# Tuning a nanobody against a FeoA-like domain

The target was the ferrous iron transporter FeoA-like domain-containing protein from a Veillonellaceae bacterium.

Target sequence: MEYGAIRGDILSDKLLVTALRPGDKAKVFALNVLNKQHLHKLAVFGILPGTEVEVLQVKPVYVLRIGHTDLALDQEIAQSITFIR

Starting nanobody: QVQLVESGGGLVQPGGSLRLSCAASGITFSIYDVGWYRQAPGKQRELVARSSSSGSTNYADSVKGRFTISRDNDKSTVYLQMNSLKPEDTAVYYCNIRPGKGIGPSRSESWGQGTQVTVSS

The two are predicted to dock like this:
């Protein structure tokens, strides 16, 4: 049994939004948003750990598709989310 | 970067028609609210017409029945058909876009440079 291989694979899966390009799909891993109002709005739109999103746009704002809903996020909010592919 | 290119302005007689176009690039056009504003000399900029990303439209009372906003998401373009033009419609017309749904202070607007519409008797 090799512990290092398991941890290496887990660590390599986490992504910041800056690693994603238009057309990429990823699952939300964690929300590190400091503003509770923004965190509540993300939850209302279904952006939660485990949710699959598609990136539609990265400039001038991020646009994410969640199911049938498209949502614009400023870069600060989008960069507070980590993803897994 | 967001770029907005307006066209279709000009000089027209009262009762005439013009069609304004605004082509956008660098965005996912379909999720944006898009619209036309105008500003006459000495007046504040005012909404003329707006097309939401959800498909609804809104018009200033002074242009209802005469102006029609439309959009073509495939061409990333918004139009303003202006019929039965009056001298009081004389203004610089501006294209405006902003995200239709969003979180955070970056619900930023972008404006075109404006196109002159002059209705002279």
């Amino acid at each position: 049994m090799e512990y290092g291989a398991i941890r290496g694979d887990i660590l390599s899966d986490k992504l910041l939004v800056t690693a994603l390009r238009p057309g990429d799909k990823a699952k939300v891993f964690a929300l590190n948003v400091l503003n509770k109002q923004h965190l509540h709005k993300l939850a209302v739109f279904g952006i939660l750990p485990g949710t699959e999103v598609e990136v539609l746009q990265v400039k001038p704002v991020y646009v994410l598709r969640i199911g049938h809903t498209d949502l614009a996020l400023d870069q600060e909010i989008a960069q507070s989310i980590t993803f897994i592919r | 970067q967001v770029q907005l290119v307006e066209s279709g302005g000009g000089l027209v007689q009262p009762g005439g028609s013009l069609r304004l176009s605004c082509a956008a690039s660098g965005i996912t056009f379909s999720i944006y609210d898009v619209g036309w504003y105008r500003q006459a000399p000495g007046k504040q900029r005012e909404l003329v017409a707006r097309s939401s990303s959800s498909g609804s439209t809104n018009y200033a009372d002074s242009v209802k029945g005469r102006f029609t906003i439309s959009r073509d998401n495939d061409k990333s373009t918004v139009y303003l058909q202006m019929n039965s033009l009056k001298p009081e419609d004389t203004a610089v017309y501006y294209c405006n876009i902003r995200p239709g749904k969003g979180i955070g202070p970056s619900r930023s607007e972008s404006w075109g440079q404006g196109t002159q519409v002059t209705v002279s008797s």

All structures and binding effects described here are computed predictions, not measurements.

## CDR1 and target Gln57

The first variant carried Thr28Ser in CDR1 (numbering is sequential along each chain). Computed binding went down sharply relative to the template, meaning the best design so far. Thr28 had rested against target Gln57 and hydrogen-bonded to it, including through the backbone, whereas the variant could not be placed reliably. Serine keeps the hydroxyl but lacks the methyl group, suggesting that nonpolar bulk or branching mattered here.

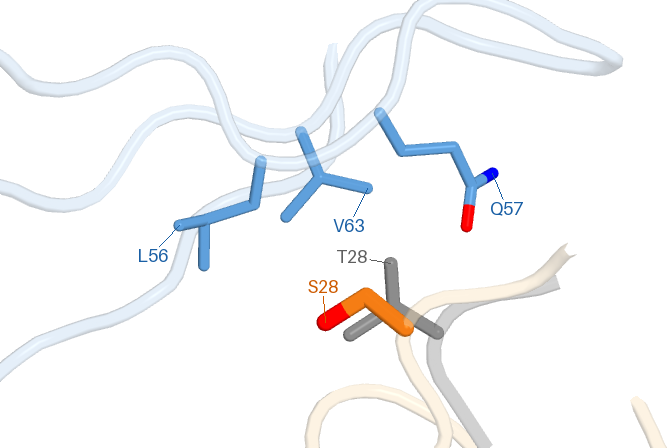
Thr28Ser near target Leu56, Gln57 and Val63, with the old side chain gray, the new one orange and target residues blue. Throughout, dashed lines are the polar contacts of just the one model drawn; the description keeps to bonds found in a majority of the models.

With Tyr32Ile, predicted affinity fell, and no dependable binding mode emerged. Tyr32 had also hydrogen-bonded to target Gln57, something an isoleucine side chain cannot do.

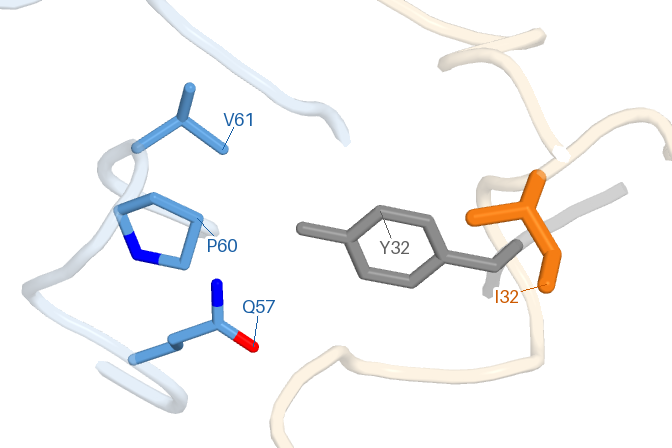
Tyr32Ile beside target Gln57, Pro60 and Val61.

## CDR3 and the target pocket

Ile103Val in CDR3 left computed binding about the same. Ile103 sat in a largely hydrophobic pocket formed by target His38, Lys41, Leu42, Phe45, Leu71, Leu73 and Ile77, with backbone-to-backbone hydrogen bonds to Ala72 and Asp74. Valine, one carbon smaller but also beta-branched, kept everything except the Leu71 contact. It brought no gain, so isoleucine stayed.

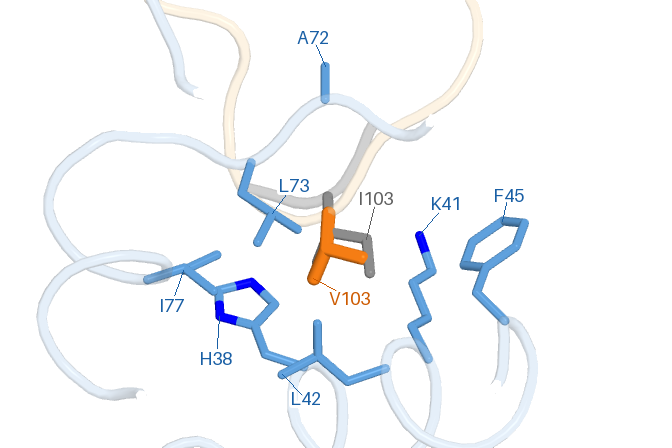
Ile103Val among target His38, Lys41, Leu42, Phe45, Leu73 and Ile77.

Combining Gly26Leu, Pro99Trp and Gly104Asn made the nanobody far less likely to bind, by the model. Pro99 had leaned on target Ala72, while Gly26 grazed Lys59 and Pro60, and Gly104 grazed His38, Asp74 and Ile77. The variant's position on the target was uncertain. Each mutation added bulk and changed backbone preferences, so none could be singled out.

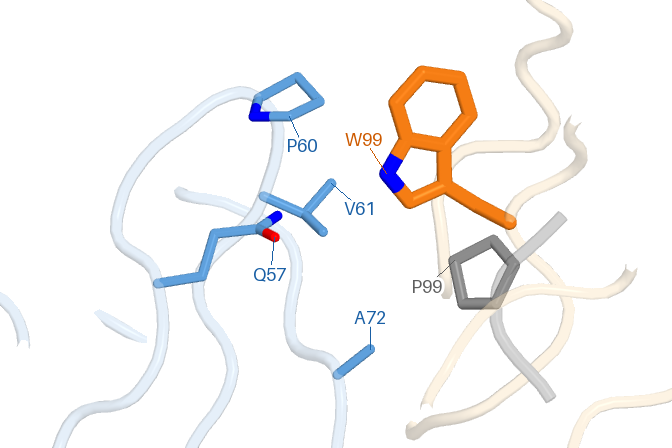
Pro99Trp near target Gln57, Pro60, Val61 and Ala72.

Lys101Glu weakened the modelled interaction and left no trustworthy complex. Lys101 had bonded to target Ala72 through the backbone, which glutamate could also do, so that contact did not explain the loss. Placing a negative charge near target Asp70 was one possible cause.

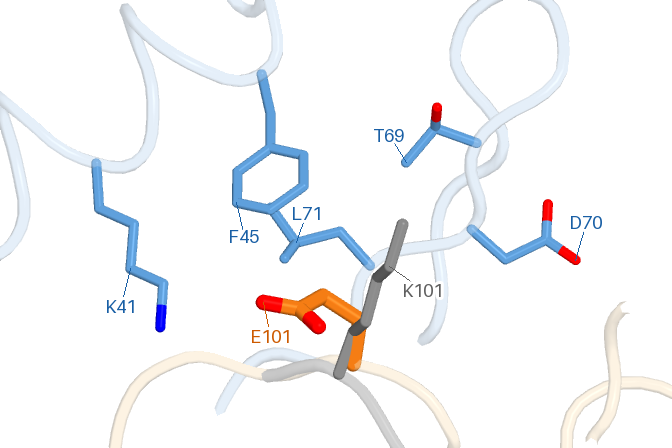
Lys101Glu near target Lys41, Phe45, Asp70 and Leu71.

Ile103Leu was expected to reduce affinity, and the model could not settle on a binding mode. Leucine matches isoleucine in size but branches one carbon farther out. Since valine had been tolerated, the target pocket seemed to prefer branching close to the backbone.

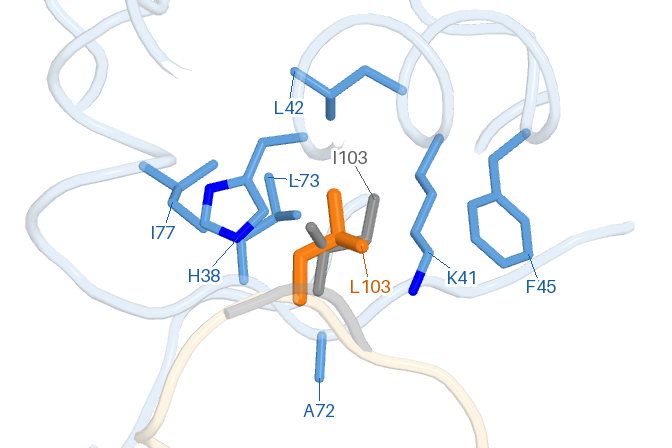
Ile103Leu among target His38, Lys41, Leu42, Phe45, Leu73 and Ile77.

## CDR1 and target Leu56, Gln57 and Val63

Thr28Val raised predicted affinity and became part of the template. Valine has threonine's shape with a methyl in place of the hydroxyl. It kept the backbone hydrogen bond to target Gln57 but traded the other Gln57 contacts for packing against Leu56 and Val63. Taken with the serine result, this suggested that nonpolar contact was worth more here than a hydroxyl.

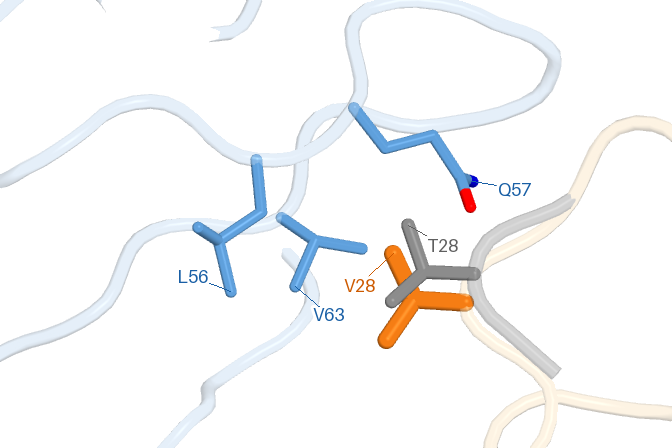
Thr28Val beside target Leu56, Gln57 and Val63.

For Tyr32Leu, computed binding went down. The hydrogen bond to target Gln57 disappeared, and leucine found no lasting contact of its own. A new hydrogen bond from binder Ser30 to target Asp70 did not make up the difference. As with isoleucine, an aliphatic side chain apparently lacked tyrosine's reach and polar tip.

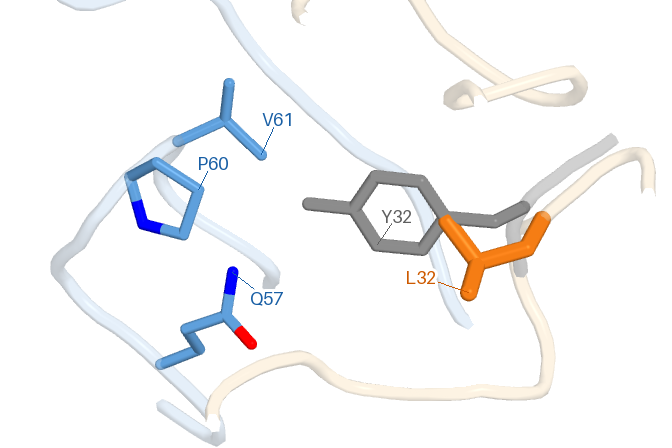
Tyr32Leu beside target Gln57, Pro60 and Val61.

## The glycines flanking binder Ile103

Gly102Ser made no real difference to predicted affinity and was not kept. Glycine had only brushed target Leu71 and Ala72. Serine settled against Ala72, but binder Val28 lost its contact with target Val63, so the changes may have cancelled.

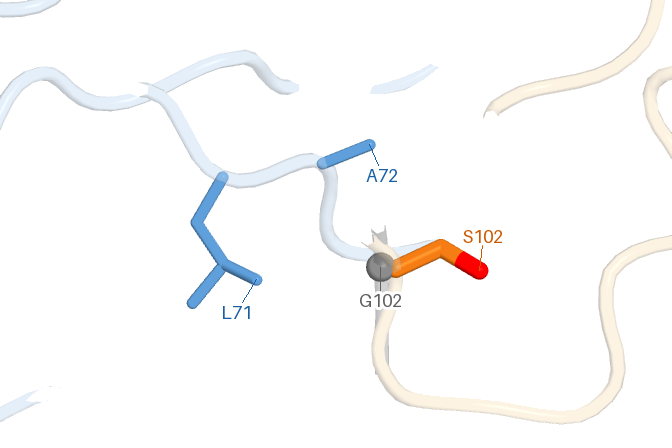
Gly102Ser next to target Leu71 and Ala72.

When Gly104Asn was tried alone, the modelled interaction got weaker. Where glycine had made only glancing contacts, asparagine lay against target Asp74 and hydrogen-bonded to it. However, binder Ile103 lost its backbone hydrogen bond to that same aspartate. The new bond seemed to come at the cost of one that helped seat the loop.

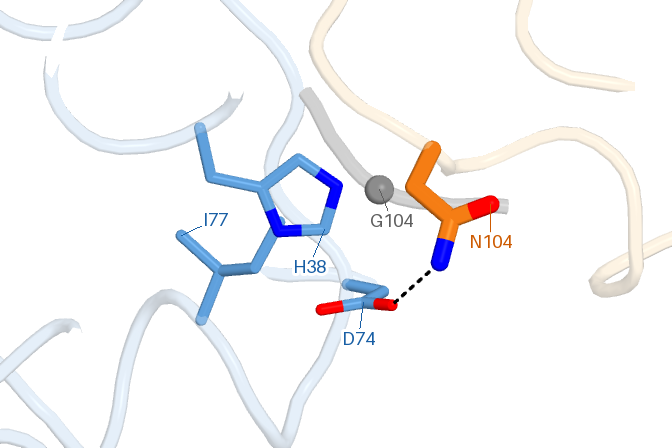
Gly104Asn near target His38, Asp74 and Ile77.

## The CDR1 face

A variant with Ile27Tyr, Val28Ile and Tyr32His was expected to reduce affinity greatly, and it had no convincing placement. In the template, Ile27 lay against target Gln57, Val28 against Leu56 and Val63, and Tyr32 hydrogen-bonded to Gln57. Enlarging two side chains while shortening the third may have spoiled this fit, though their effects could not be separated.

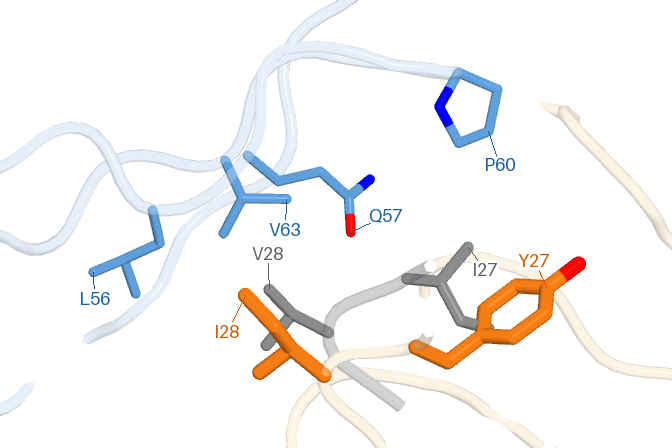
Val28Ile and Ile27Tyr near target Leu56, Gln57, Pro60 and Val63.

Predicted affinity also fell steeply with Gly26Ala, Ile31Val and Tyr32Ser together, and the bound structure was uncertain. Gly26 had skimmed target Gln57 and Lys59, and Ile31 had rested on Val63 and Asp70. Serine was probably too short to replace the bond from Tyr32 to target Gln57, but either accompanying mutation could have contributed.

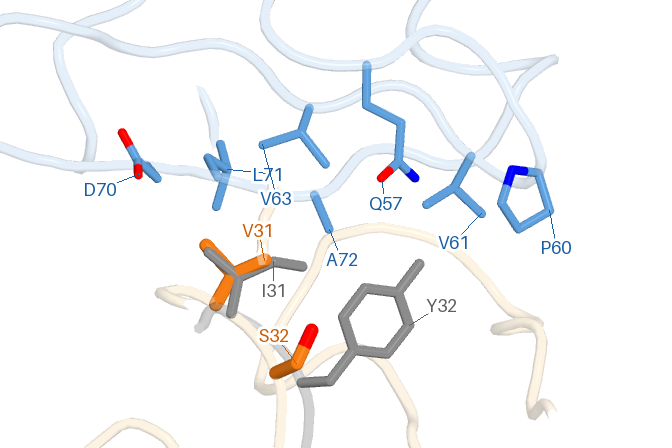
Ile31Val and Tyr32Ser near target Gln57, Val61, Val63 and Asp70.

## The pocket around binder position 103

Ile103Phe made the modelled interaction much weaker, with no reliable complex to inspect. Phenylalanine is hydrophobic, but its broad, rigid ring probably suited the space between target Leu42, Leu71 and Leu73 less well than isoleucine did.

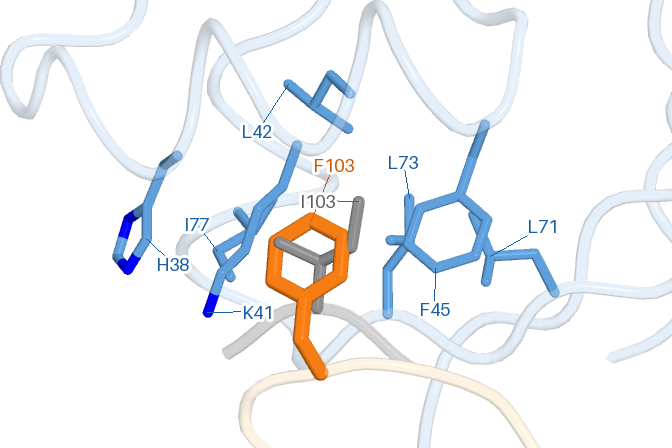
Ile103Phe among target His38, Lys41, Leu42, Phe45, Leu71, Leu73 and Ile77.

With Ile103Asp, computed binding went down a long way, and the model again gave no credible arrangement. Burying a carboxylate among the target's nonpolar side chains would mean stripping away its water, a cost that nearby Lys41 presumably could not offset.

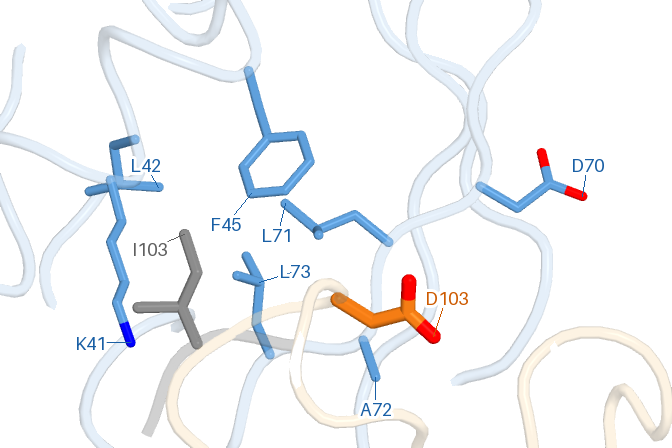
Ile103Asp, laid onto the earlier design's pose, near target Lys41, Leu42, Phe45, Leu71 and Leu73.

## CDR3 along target Pro60, Val61 and Asp74

Ser108Pro strengthened the modelled interaction and joined Thr28Val in the template. Serine had hardly reached target Val61, whereas the proline ring packed against both Pro60 and Val61. Binder Ser106 also gained packing and a backbone hydrogen bond with target Asp74. Proline probably suited this nonpolar patch, and its restricted backbone may have helped position the loop.

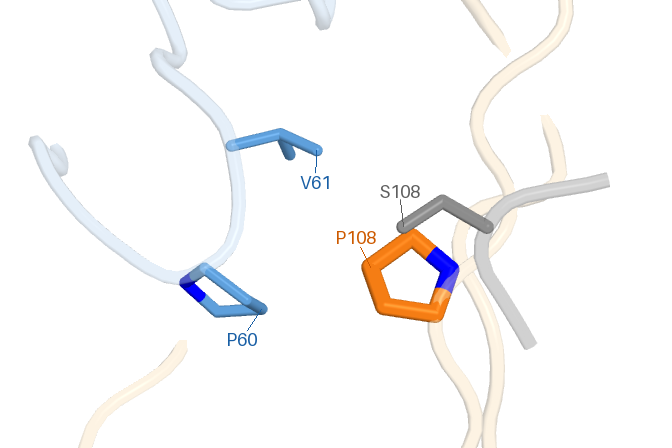
Ser108Pro beside target Pro60 and Val61.

Gly102Val left predicted affinity essentially unchanged, so the template stood. Valine reached target Ala72, Leu73 and Asp74, well beyond glycine's light contact. In exchange, binder Lys101 lost its backbone hydrogen bond to target Ala72, and binder Ile31 lost contact with target Asp70. As with serine, local gains appeared to be balanced by losses elsewhere.

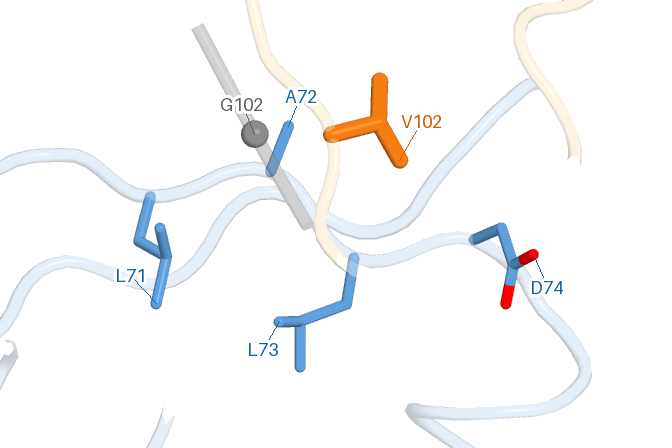
Gly102Val next to target Leu71, Ala72, Leu73 and Asp74.

Together, Ile31Leu, Gly102Asp and Pro105Gly made binding much less likely, by the model, and gave no well-defined complex. Ile31 had contacted target Val63 and Asp70, while Pro105 only brushed Asp74. An aspartate at binder position 102 might have been repelled by target Asp74, but the reshaped side chain at 31 or the looser backbone at 105 could also have mattered.

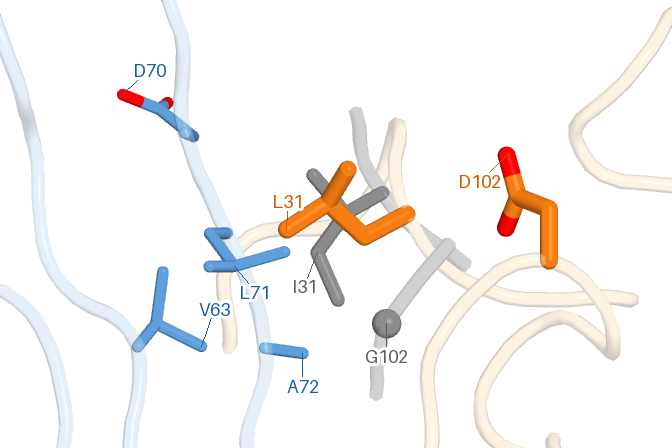
Ile31Leu and Gly102Asp near target Val63, Asp70, Leu71 and Ala72.

The combination of Lys101Thr, Gly102Val and Pro105Gly was expected to enhance affinity, and all three entered the template. Val102 packed against target Val61 as well as Ala72, Leu73 and Asp74. Thr101 made only light contact with target Ala72, without the backbone bond, and Gly105 remained peripheral. Binder Ile31 lost target Asp70, and binder Ser106 lost its hold on target Asp74.

Since Gly102Val alone had been neutral, the gain apparently needed one or both of the other mutations. They may have let the loop settle around the valine, but the contacts did not show which mattered.

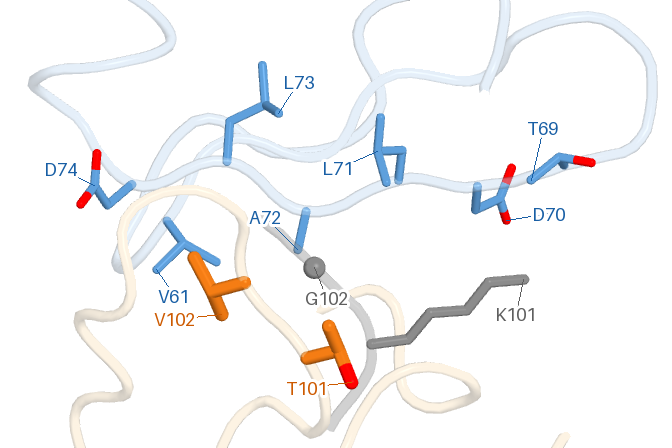
Gly102Val and Lys101Thr near target Val61, Asp70, Leu71, Ala72, Leu73 and Asp74.

## Position 103 in the altered loop

Ile103Phe was tried again on this template, and predicted affinity fell. This time the complex could be modelled. Phenylalanine kept the backbone bonds to target Ala72 and Asp74 and the packing against His38, Lys41, Leu42, Leu73 and Ile77, but lost Leu71. Valine had lost that contact without penalty, so the ring's bulk or shape was the likelier problem. Isoleucine stayed.

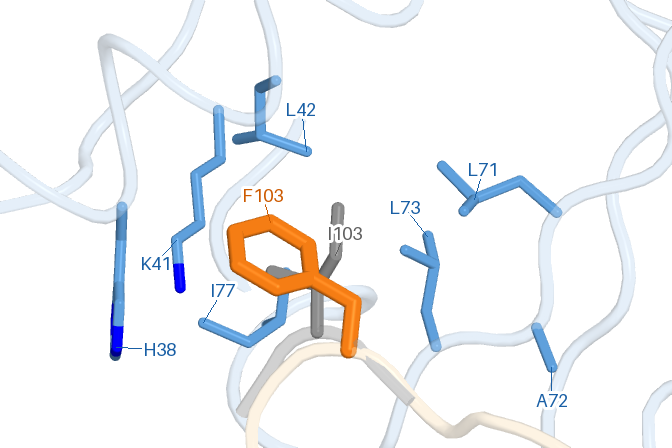
Ile103Phe among target His38, Lys41, Leu42, Leu71, Leu73 and Ile77.

## What this target wants from a binder

The best design carried Thr28Val, Lys101Thr, Gly102Val, Pro105Gly and Ser108Pro. Its computed binding was far stronger than that of the starting nanobody, and its interface was modelled with confidence.

Best design: QVQLVESGGGLVQPGGSLRLSCAASGIVFSIYDVGWYRQAPGKQRELVARSSSSGSTNYADSVKGRFTISRDNDKSTVYLQMNSLKPEDTAVYYCNIRPGTVIGGSRPESWGQGTQVTVSS

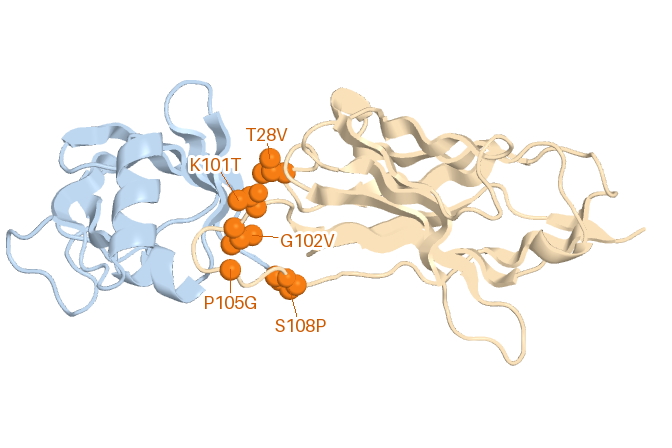
The whole final complex, with the target pale blue, the binder pale orange and side chains that differ from the start as orange spheres.

The predictions favored a compact, beta-branched hydrophobic residue at binder position 103, either isoleucine or valine. It filled the pocket lined by target His38, Lys41, Leu42, Leu73 and Ile77 while its backbone bonded to Ala72 and Asp74. Elsewhere in CDR3, they favored Pro108 against target Pro60 and Val61, and Val102 in the company of Thr101 and Gly105. Binder Pro99 also rested on target Val61 in the best design.

In CDR1, the predictions favored Val28 against target Leu56 and Val63, and Tyr32 hydrogen-bonded to target Gln57. Binder Ile27 and Ile31 added packing on target Gln57 and Val63 respectively, though neither was tested alone.

The predictions argued against leucine, phenylalanine or aspartate at binder position 103, serine at 28, isoleucine or leucine at 32, and glutamate at 101. They also favored keeping Gly104, where asparagine gained a hydrogen bond to the target but cost Ile103 one of its backbone bonds.